# Fitting a nanobody to a dehydratase subunit

How does a binder grip a surface where greasy side chains lie among charges and polar backbone groups? Covering hydrocarbon is generally favorable, but a polar group stripped of water needs a new partner. This is the problem facing a nanobody (VHH) at a site on the dehydratase medium subunit from Desulfofundulus.

Target sequence: MSPVYARWTGERPAVVLMCPGRNVSEVLRREILLGLEEEGVPVVVQEGNGDAEELGHQAARLSPLEVGIGLDGQGKAVIHHRKLRRHQPVFTAHLNLRPEAARIVGTNAARLVKVLPFKSV

Starting nanobody: QVQLQESGGGLVQAGGSLRLSCVASGRVDNILLNVWFRQAPGKERKFVAAIFLDKTRYAESVKGRFTISRDNAKNTVHLQMNSLKPEDTAVYYCHSVVGSYTEHYWGKGTQVTVSS

Co-folded model of the target and the binder:
């Protein structure tokens, strides 16, 4: 059985951001990506199905850094970790209600990788 | 709501040891990232150590002397402080984040004073 990292064809360990193929806010996605970039943590975007918790958990399982982000079509974002159960995400944000927090979601996913304190909105 | 309570501070001579504890109560089911900060008089609050699952991180000034650990059964985080120096004198604060990015919880702090 190969480790998930050994199957990562991009050759650079990254957080995975998983979104539906349609009906996801491009603005929210871009802001999440910028939060990761500001913290210097690589990210790749993948398409998936399900709500934010399902997306985030699957993303974490794909990520060699063990951290994933789900953003669903309802504007819910989840930071998840490979070692946690699906319904126990690290961090949940309702970006349909607070879109200004999207950057912080990306920042905090990166800070989770680094084991640094989270930023607040 | 989560409530954090620190204990174990006090006065100790340089070279000595202290063990700080932070007990979490209330809705503790999702507390996964725990952090110790410290604040010396007249200075900004500074990062000391953090723990998430099996991963830890330390400020450079405390590496090799301080050890953070977590007892999940008791919802308690410890900071073992060895080889204490006068510059470690500060109020030490326990910090947790639960659920959403906006739920930051802080303890009231515990004083550590290291005399020469």
């Amino acid at each position: 059985m190969s480790p998930v990292y050994a199957r990562w064809t991009g050759e650079r360990p990254a957080v995975v951001l998983m979104c539906p193929g349609r009906n996801v806010s491009e603005v929210l996605r871009r802001e999440i990506l910028l939060g990761l970039e500001e913290e210097g943590v690589p990210v790749v975007v993948q398409e998936g199905n399900g709500d934010a918790e399902e997306l985030g958990h699957q993303a974490a399982r794909l990520s060699p850094l063990e951290v994933g982000i789900g953003l669903d079509g309802q504007g819910k974002a989840v930071i998840h970790h490979r070692k946690l159960r699906r319904h126990q995400p690290v961090f949940t944000a309702h970006l349909n209600l607070r879109p200004e927090a999207a950057r912080i979601v990306g920042t905090n996913a990166a800070r989770l990788v680094k084991v640094l304190p989270f930023k607040s909105v | 709501q989560v409530q954090l309570q620190e204990s174990g501070g006090g006065l100790v001579q340089a070279g000595g040891s202290l063990r700080l504890s932070c007990v979490a109560s209330g809705r503790v089911d999702n507390i996964l990232l725990n952090v110790w900060f410290r604040q010396a008089p007249g200075k900004e609050r500074k990062f000391v150590a953090a723990i998430f699952l099996d991963k830890t991180r330390y400020a450079e000034s405390v590496k090799g002397r301080f050890t953070i650990s977590r007892d999940n059964a008791k919802n308690t985080v410890h900071l073992q402080m060895n080889s204490l120096k006068p510059e470690d004198t500060a109020v030490y604060y326990c910090h947790s984040v639960v659920g959403s990015y906006t739920e930051h919880y802080w303890g009231k702090g515990t004083q550590v004073t290291v005399s020469s």

All structures and binding outcomes here are computational predictions, and none comes from an assay. Residues are numbered sequentially along each chain, not by an antibody scheme. Each trial mutates the best design so far, called the parent sequence.

## Trial 1: H104Q

To start with a basic question, what does H104Q do to affinity for the target?

Prediction: It leaves affinity about the same, and the parent sequence stays. In the binder's CDR3 loop, H104 rests against target F118 and S120, whereas Q104 only grazes these and K119. The histidine's packing apparently contributes little here.

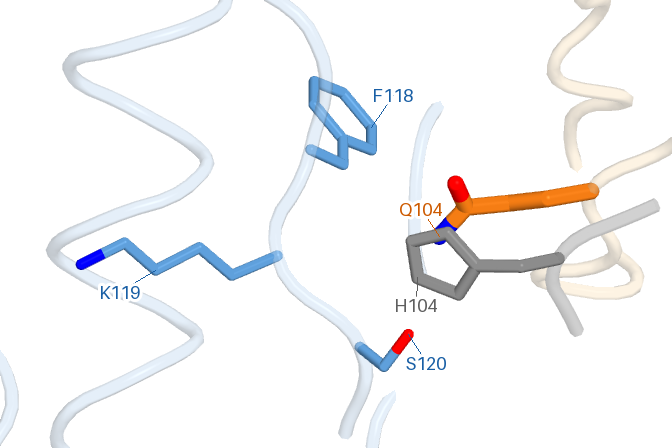
H104Q near target F118, K119 and S120, with the old side chain gray, the new one orange and the target residues blue. In every panel, a dashed line is a polar contact in that particular model; the text counts only contacts that most of the models share.

## Trial 2: R57N

If we make R57N, do we lose affinity?

Prediction: No, we gain it, and R57N is carried forward. In CDR2, both side chains hydrogen-bond to the backbone of target K114 and lie against V115. Asparagine gives up contact with target L116, and binder H104 loses target F118, so the contacts do not explain the gain. A shorter, neutral residue may be easier to hold beside a lysine.

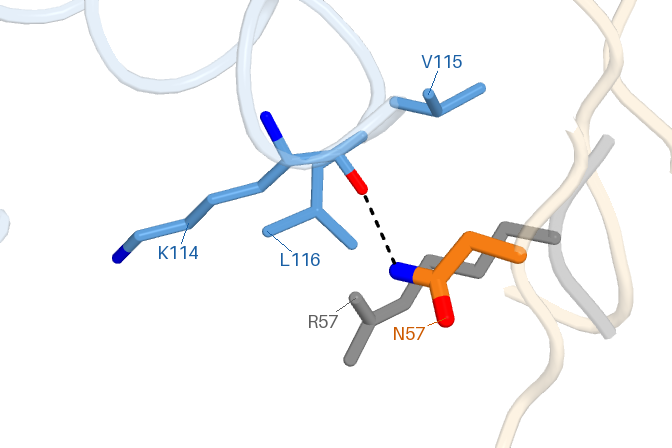
R57N beside target K114, V115 and L116.

## Trial 3: F52M

Does binding survive F52M intact?

Prediction: No, it weakens greatly. In CDR2, M52 still meets target H81 and L112 and adds V115, and binder L32 and Y101 also gain contacts. However, binder L53 leaves target H81, and binder D54 loses its salt bridge to target K83. The rigid ring may brace this loop in a way that flexible methionine cannot.

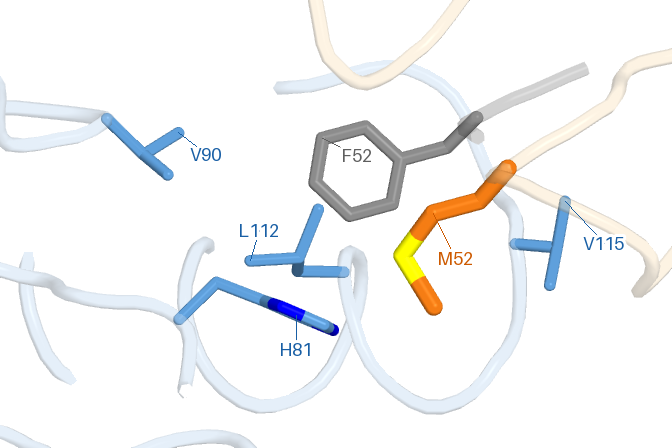
F52M among target H81, V90, L112 and V115.

## Trial 4: L33Q and T102Q

What is the expected binding outcome of L33Q with T102Q?

Prediction: Probably improved binding, and both mutations join the parent sequence. In CDR1, L33 simply leans on target F118. Q33 keeps that contact, adds target P117 and hydrogen-bonds to the backbone of L116 and F118.

In CDR3, T102 has no stable partner, while Q102 lies against target F91 and F118 and hydrogen-bonds to N108 and the V90 backbone. Nearby, binder S100 gains bonds to the backbone of target P89 and T92, and binder Y101 settles against T92. The amides plausibly help by satisfying exposed backbone groups, but neither mutation can be credited alone.

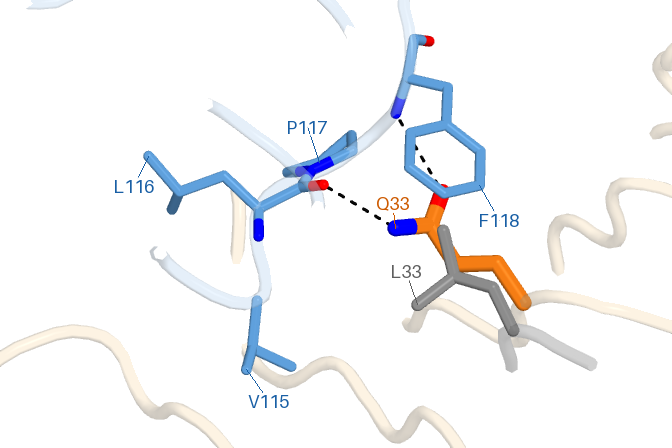
L33Q alongside target V115, L116, P117 and F118.

## Trial 5: F52Y and N57W

We need a binder at least as good as the parent sequence. Does the variant with F52Y and N57W clear that bar?

Prediction: No, it falls far short. In the parent sequence, F52 contacts target H81 and L112, and N57 bonds to the backbone of target K114 and V115. The variant docks differently, with Y52 at target G40, P42 and L65, and W57 at target P13, P64 and L65. The enlarged CDR2 may no longer fit its original site, though either mutation could be responsible.

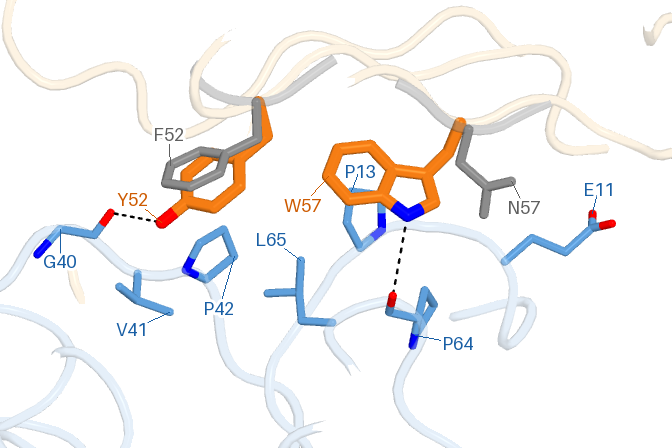
F52Y and N57W near target P13, G40, P42, P64 and L65, with the old binder laid onto the new pose.

## Trial 6: Q102N

What does Q102N do to affinity?

Prediction: It leaves affinity essentially alone, so Q102 stays. The shorter amide retains the bond to the target V90 backbone and the contact with F91, but no longer reaches N108 or F118. Those two contacts seem dispensable.

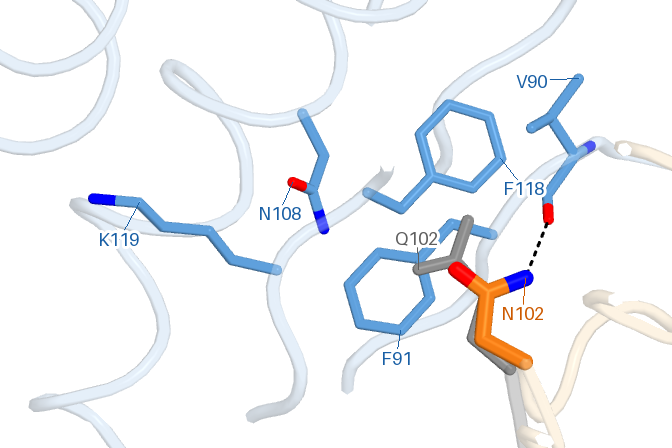
Q102N with target V90, F91, N108 and F118.

## Trial 7: S100R and Y101F

If we make S100R and Y101F, do we lose affinity?

Prediction: No, affinity is kept, though the parent sequence is not replaced. In CDR3, R100 preserves serine's backbone pairing with target T92, trades a bond to the P89 backbone for one to the H87 backbone, and adds a salt bridge to E53. F101 still touches target T92 but loses tyrosine's packing and hydrogen bond with target H94. Gains and losses may cancel, or both may be small.

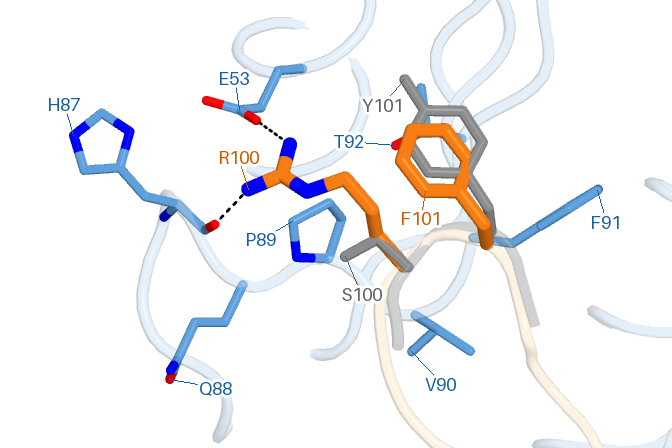
S100R and Y101F near target E53, H87, P89 and T92.

## Trial 8: Q33R

Does binding survive Q33R intact?

Prediction: Yes, intact but no better, so Q33 stays. Arginine still bonds to the backbone of target L116 and rests on F118, while the F118 backbone bond and the P117 contact disappear. Both residues offer a hydrogen-bond donor on an aliphatic stem, which may be what this position needs.

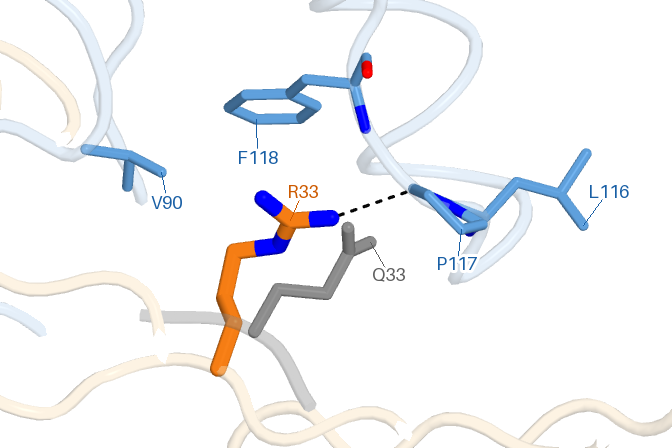
Q33R beside target L116, P117 and F118.

## Trial 9: F52K

What is the expected binding outcome of F52K?

Prediction: Probably much diminished binding. Lysine keeps target L112 but leaves H81, reaching V115 and F118 and bonding to the backbone of R111 and L116. Binder Q33 loses its own bond to L116, and binder L53 parts from target K83. The new bonds likely cannot repay the cost of removing the ring and placing a charge among hydrophobic groups.

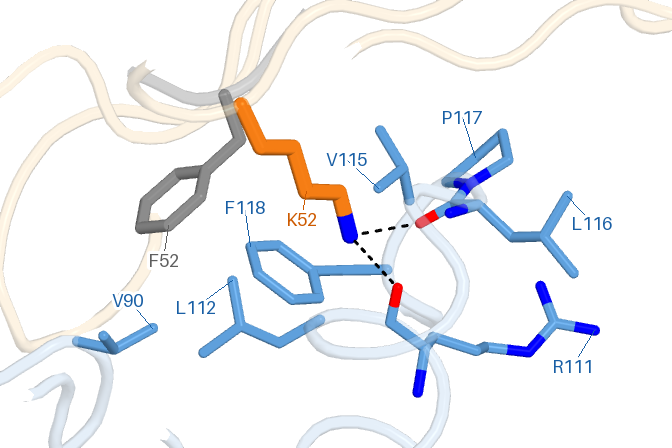
F52K among target R111, L112, V115, L116 and F118.

## Trial 10: V97Y and Q102N

Does the variant with V97Y and Q102N at least match the parent sequence?

Prediction: Yes, it surpasses it, and both mutations are carried forward. In CDR3, V97 touches only target F118, whereas Y97 also lies against V90 and hydrogen-bonds to its backbone. Binder residue 102 stays on target F91, lets go of N108 and F118, and moves its backbone bond from V90 to T92. Binder H104 gains a bond to target S120, although binder Q33 loses some contacts.

Q102N alone is neutral in trial 6, so the tyrosine probably drives the gain, perhaps with the shorter amide making room.

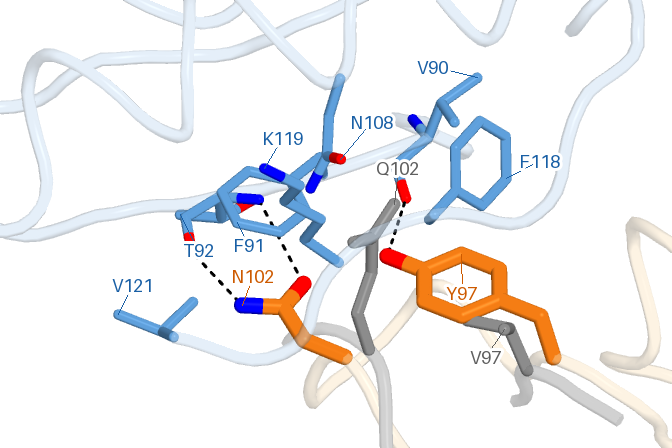
V97Y and Q102N with target V90, F91, T92 and F118.

## Trial 11: L32D and Y97R

What do L32D and Y97R together do to affinity?

Prediction: They reduce it sharply. In CDR1, L32 nestles against target L84 and V90, while D32 scarcely reaches V90. R97 keeps target F118 and the V90 backbone bond but loses the packing against V90. Binder N102 and H104 also lose their hydrogen bonds. Charges probably suit this greasy patch poorly, but the two effects cannot be separated.

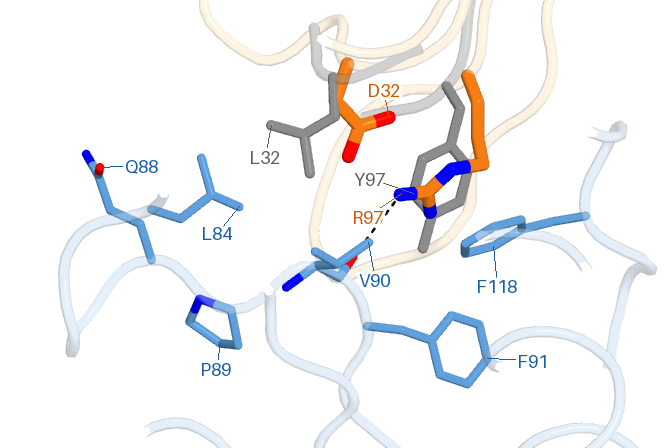
L32D and Y97R near target L84, V90 and F118.

## Trial 12: F52Y

If we make F52Y by itself, do we lose affinity?

Prediction: Yes, affinity falls. Tyrosine contacts target H81 and L112 as phenylalanine does, and binder K55 gains target V115, but the salt bridge from binder D54 to target K83 breaks. Accommodating the hydroxyl may shift CDR2. Together with the methionine and lysine results, this suggests a site suited to a wholly nonpolar ring.

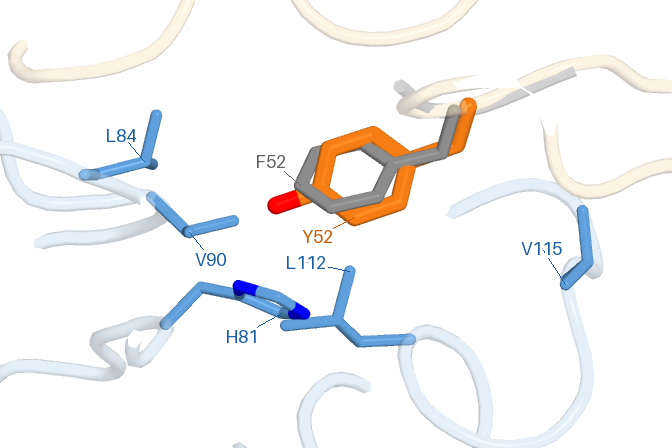
F52Y among target H81, L84, V90, L112 and V115.

## Trial 13: Q33I and Y97I

Does binding survive Q33I and Y97I intact?

Prediction: No, it weakens severely. Both isoleucines still touch target F118, but their side chains cannot hydrogen-bond, so the links to the backbone of target L116 and V90 vanish. The bonds from binder N102 and H104 go too. Whatever each mutation's share, covering F118 with hydrocarbon seems insufficient.

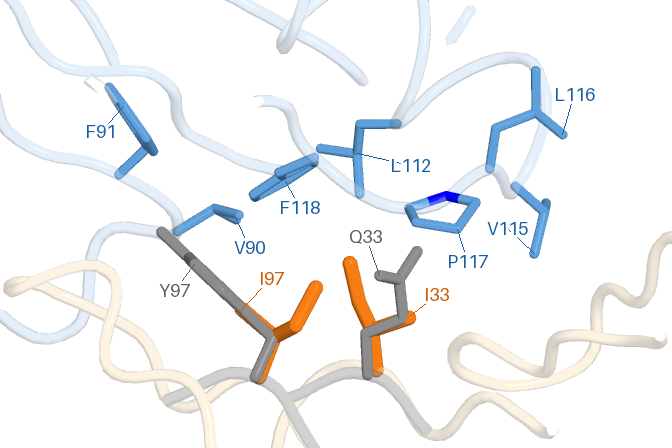
Q33I and Y97I with target V90, L116 and F118.

## Trial 14: I51W and N102W

What is the expected binding outcome of I51W with N102W?

Prediction: Probably diminished binding. In CDR2, residue 51 only brushes target V115 before and after. W102 keeps asparagine's contacts with target F91 and T92 and spreads onto A93, I104, V105 and V121. These richer contacts do not explain the loss. Either tryptophan might strain the nanobody itself.

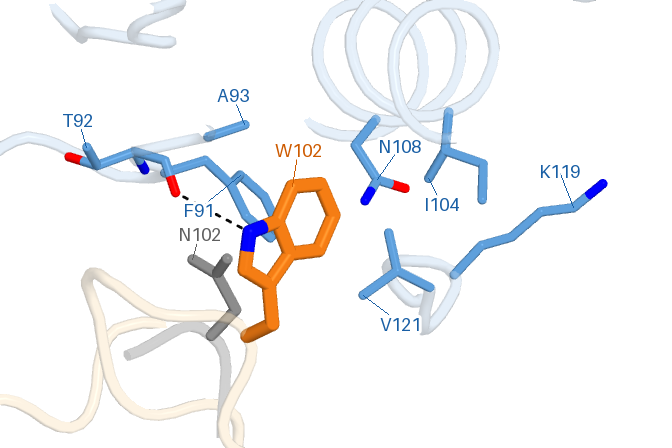
N102W beside target F91, T92, A93, I104 and V121.

## Trial 15: Y97S

We need to match the parent sequence or beat it. Does Y97S clear that bar?

Prediction: No, it falls short. Serine still touches target F118 but loses both the packing and the backbone bond at V90, and binder N102 loses its bond to target T92. A hydroxyl here apparently needs the ring to carry it within reach.

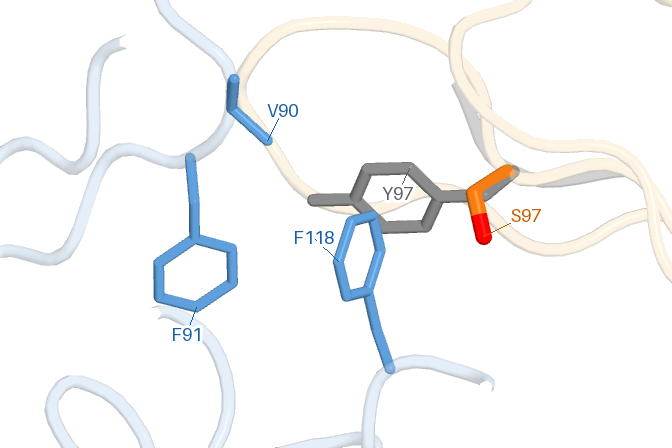
Y97S near target V90, F91 and F118.

## Trial 16: L32Q and N57W

What do L32Q and N57W do to affinity?

Prediction: They reduce it greatly. The nanobody adopts another pose, in which residue 32 exchanges target L84 and V90 for G40, and residue 57 exchanges target K114 and V115 for P13 and L65. N57W also accompanies the changed pose in trial 5, which makes it a suspect, but it is never tested alone.

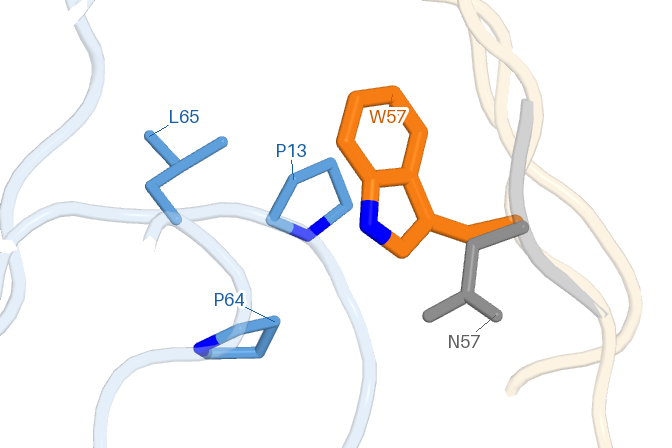
N57W near target P13, P64 and L65, with the old binder laid onto the new pose.

## The resulting design

The best design comes from trial 10. It differs from the start by L33Q, R57N, V97Y and T102N, has a confidently modelled interface and is predicted to bind far better.

Final nanobody: QVQLQESGGGLVQAGGSLRLSCVASGRVDNILQNVWFRQAPGKERKFVAAIFLDKTNYAESVKGRFTISRDNAKNTVHLQMNSLKPEDTAVYYCHSYVGSYNEHYWGKGTQVTVSS

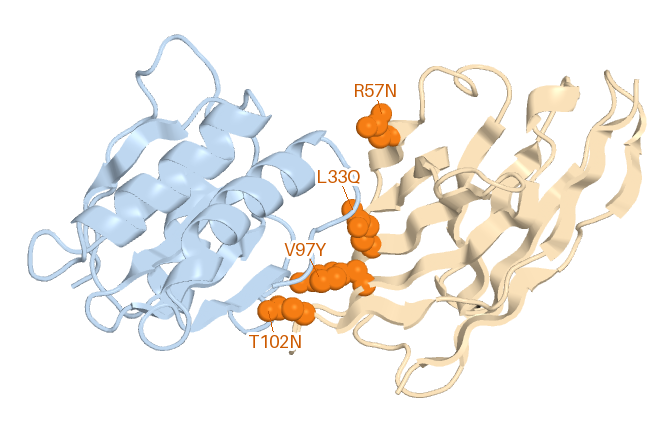
The whole final complex, with the target pale blue, the binder pale orange and the side chains that differ from the start as orange spheres.

## What this target wants from a binder

The predictions favor a nonpolar core, with binder F52 against target H81 and L112, and binder L32 against target L84 and V90. Binder V35, F37 and F47 gather around target P117, while binder D54 and K55 form salt bridges with target K83 and E66, though these five binder positions are never varied.

Around that core, the predictions favor side chains that both pack and hydrogen-bond to the target backbone. These are tyrosine at binder position 97 for target V90, glutamine or arginine at 33 for target L116, asparagine at 57 for target K114, and an amide at 102 beside target F91. Binder positions 100, 101 and 104 tolerate the substitutions tried.

The predictions argue against replacing F52, even with tyrosine, and against shrinking Y97. On the less certain evidence of paired mutations, they also disfavor polar residues at binder position 32, arginine at 97, purely aliphatic residues at 33, and tryptophan at 51, 57 or 102.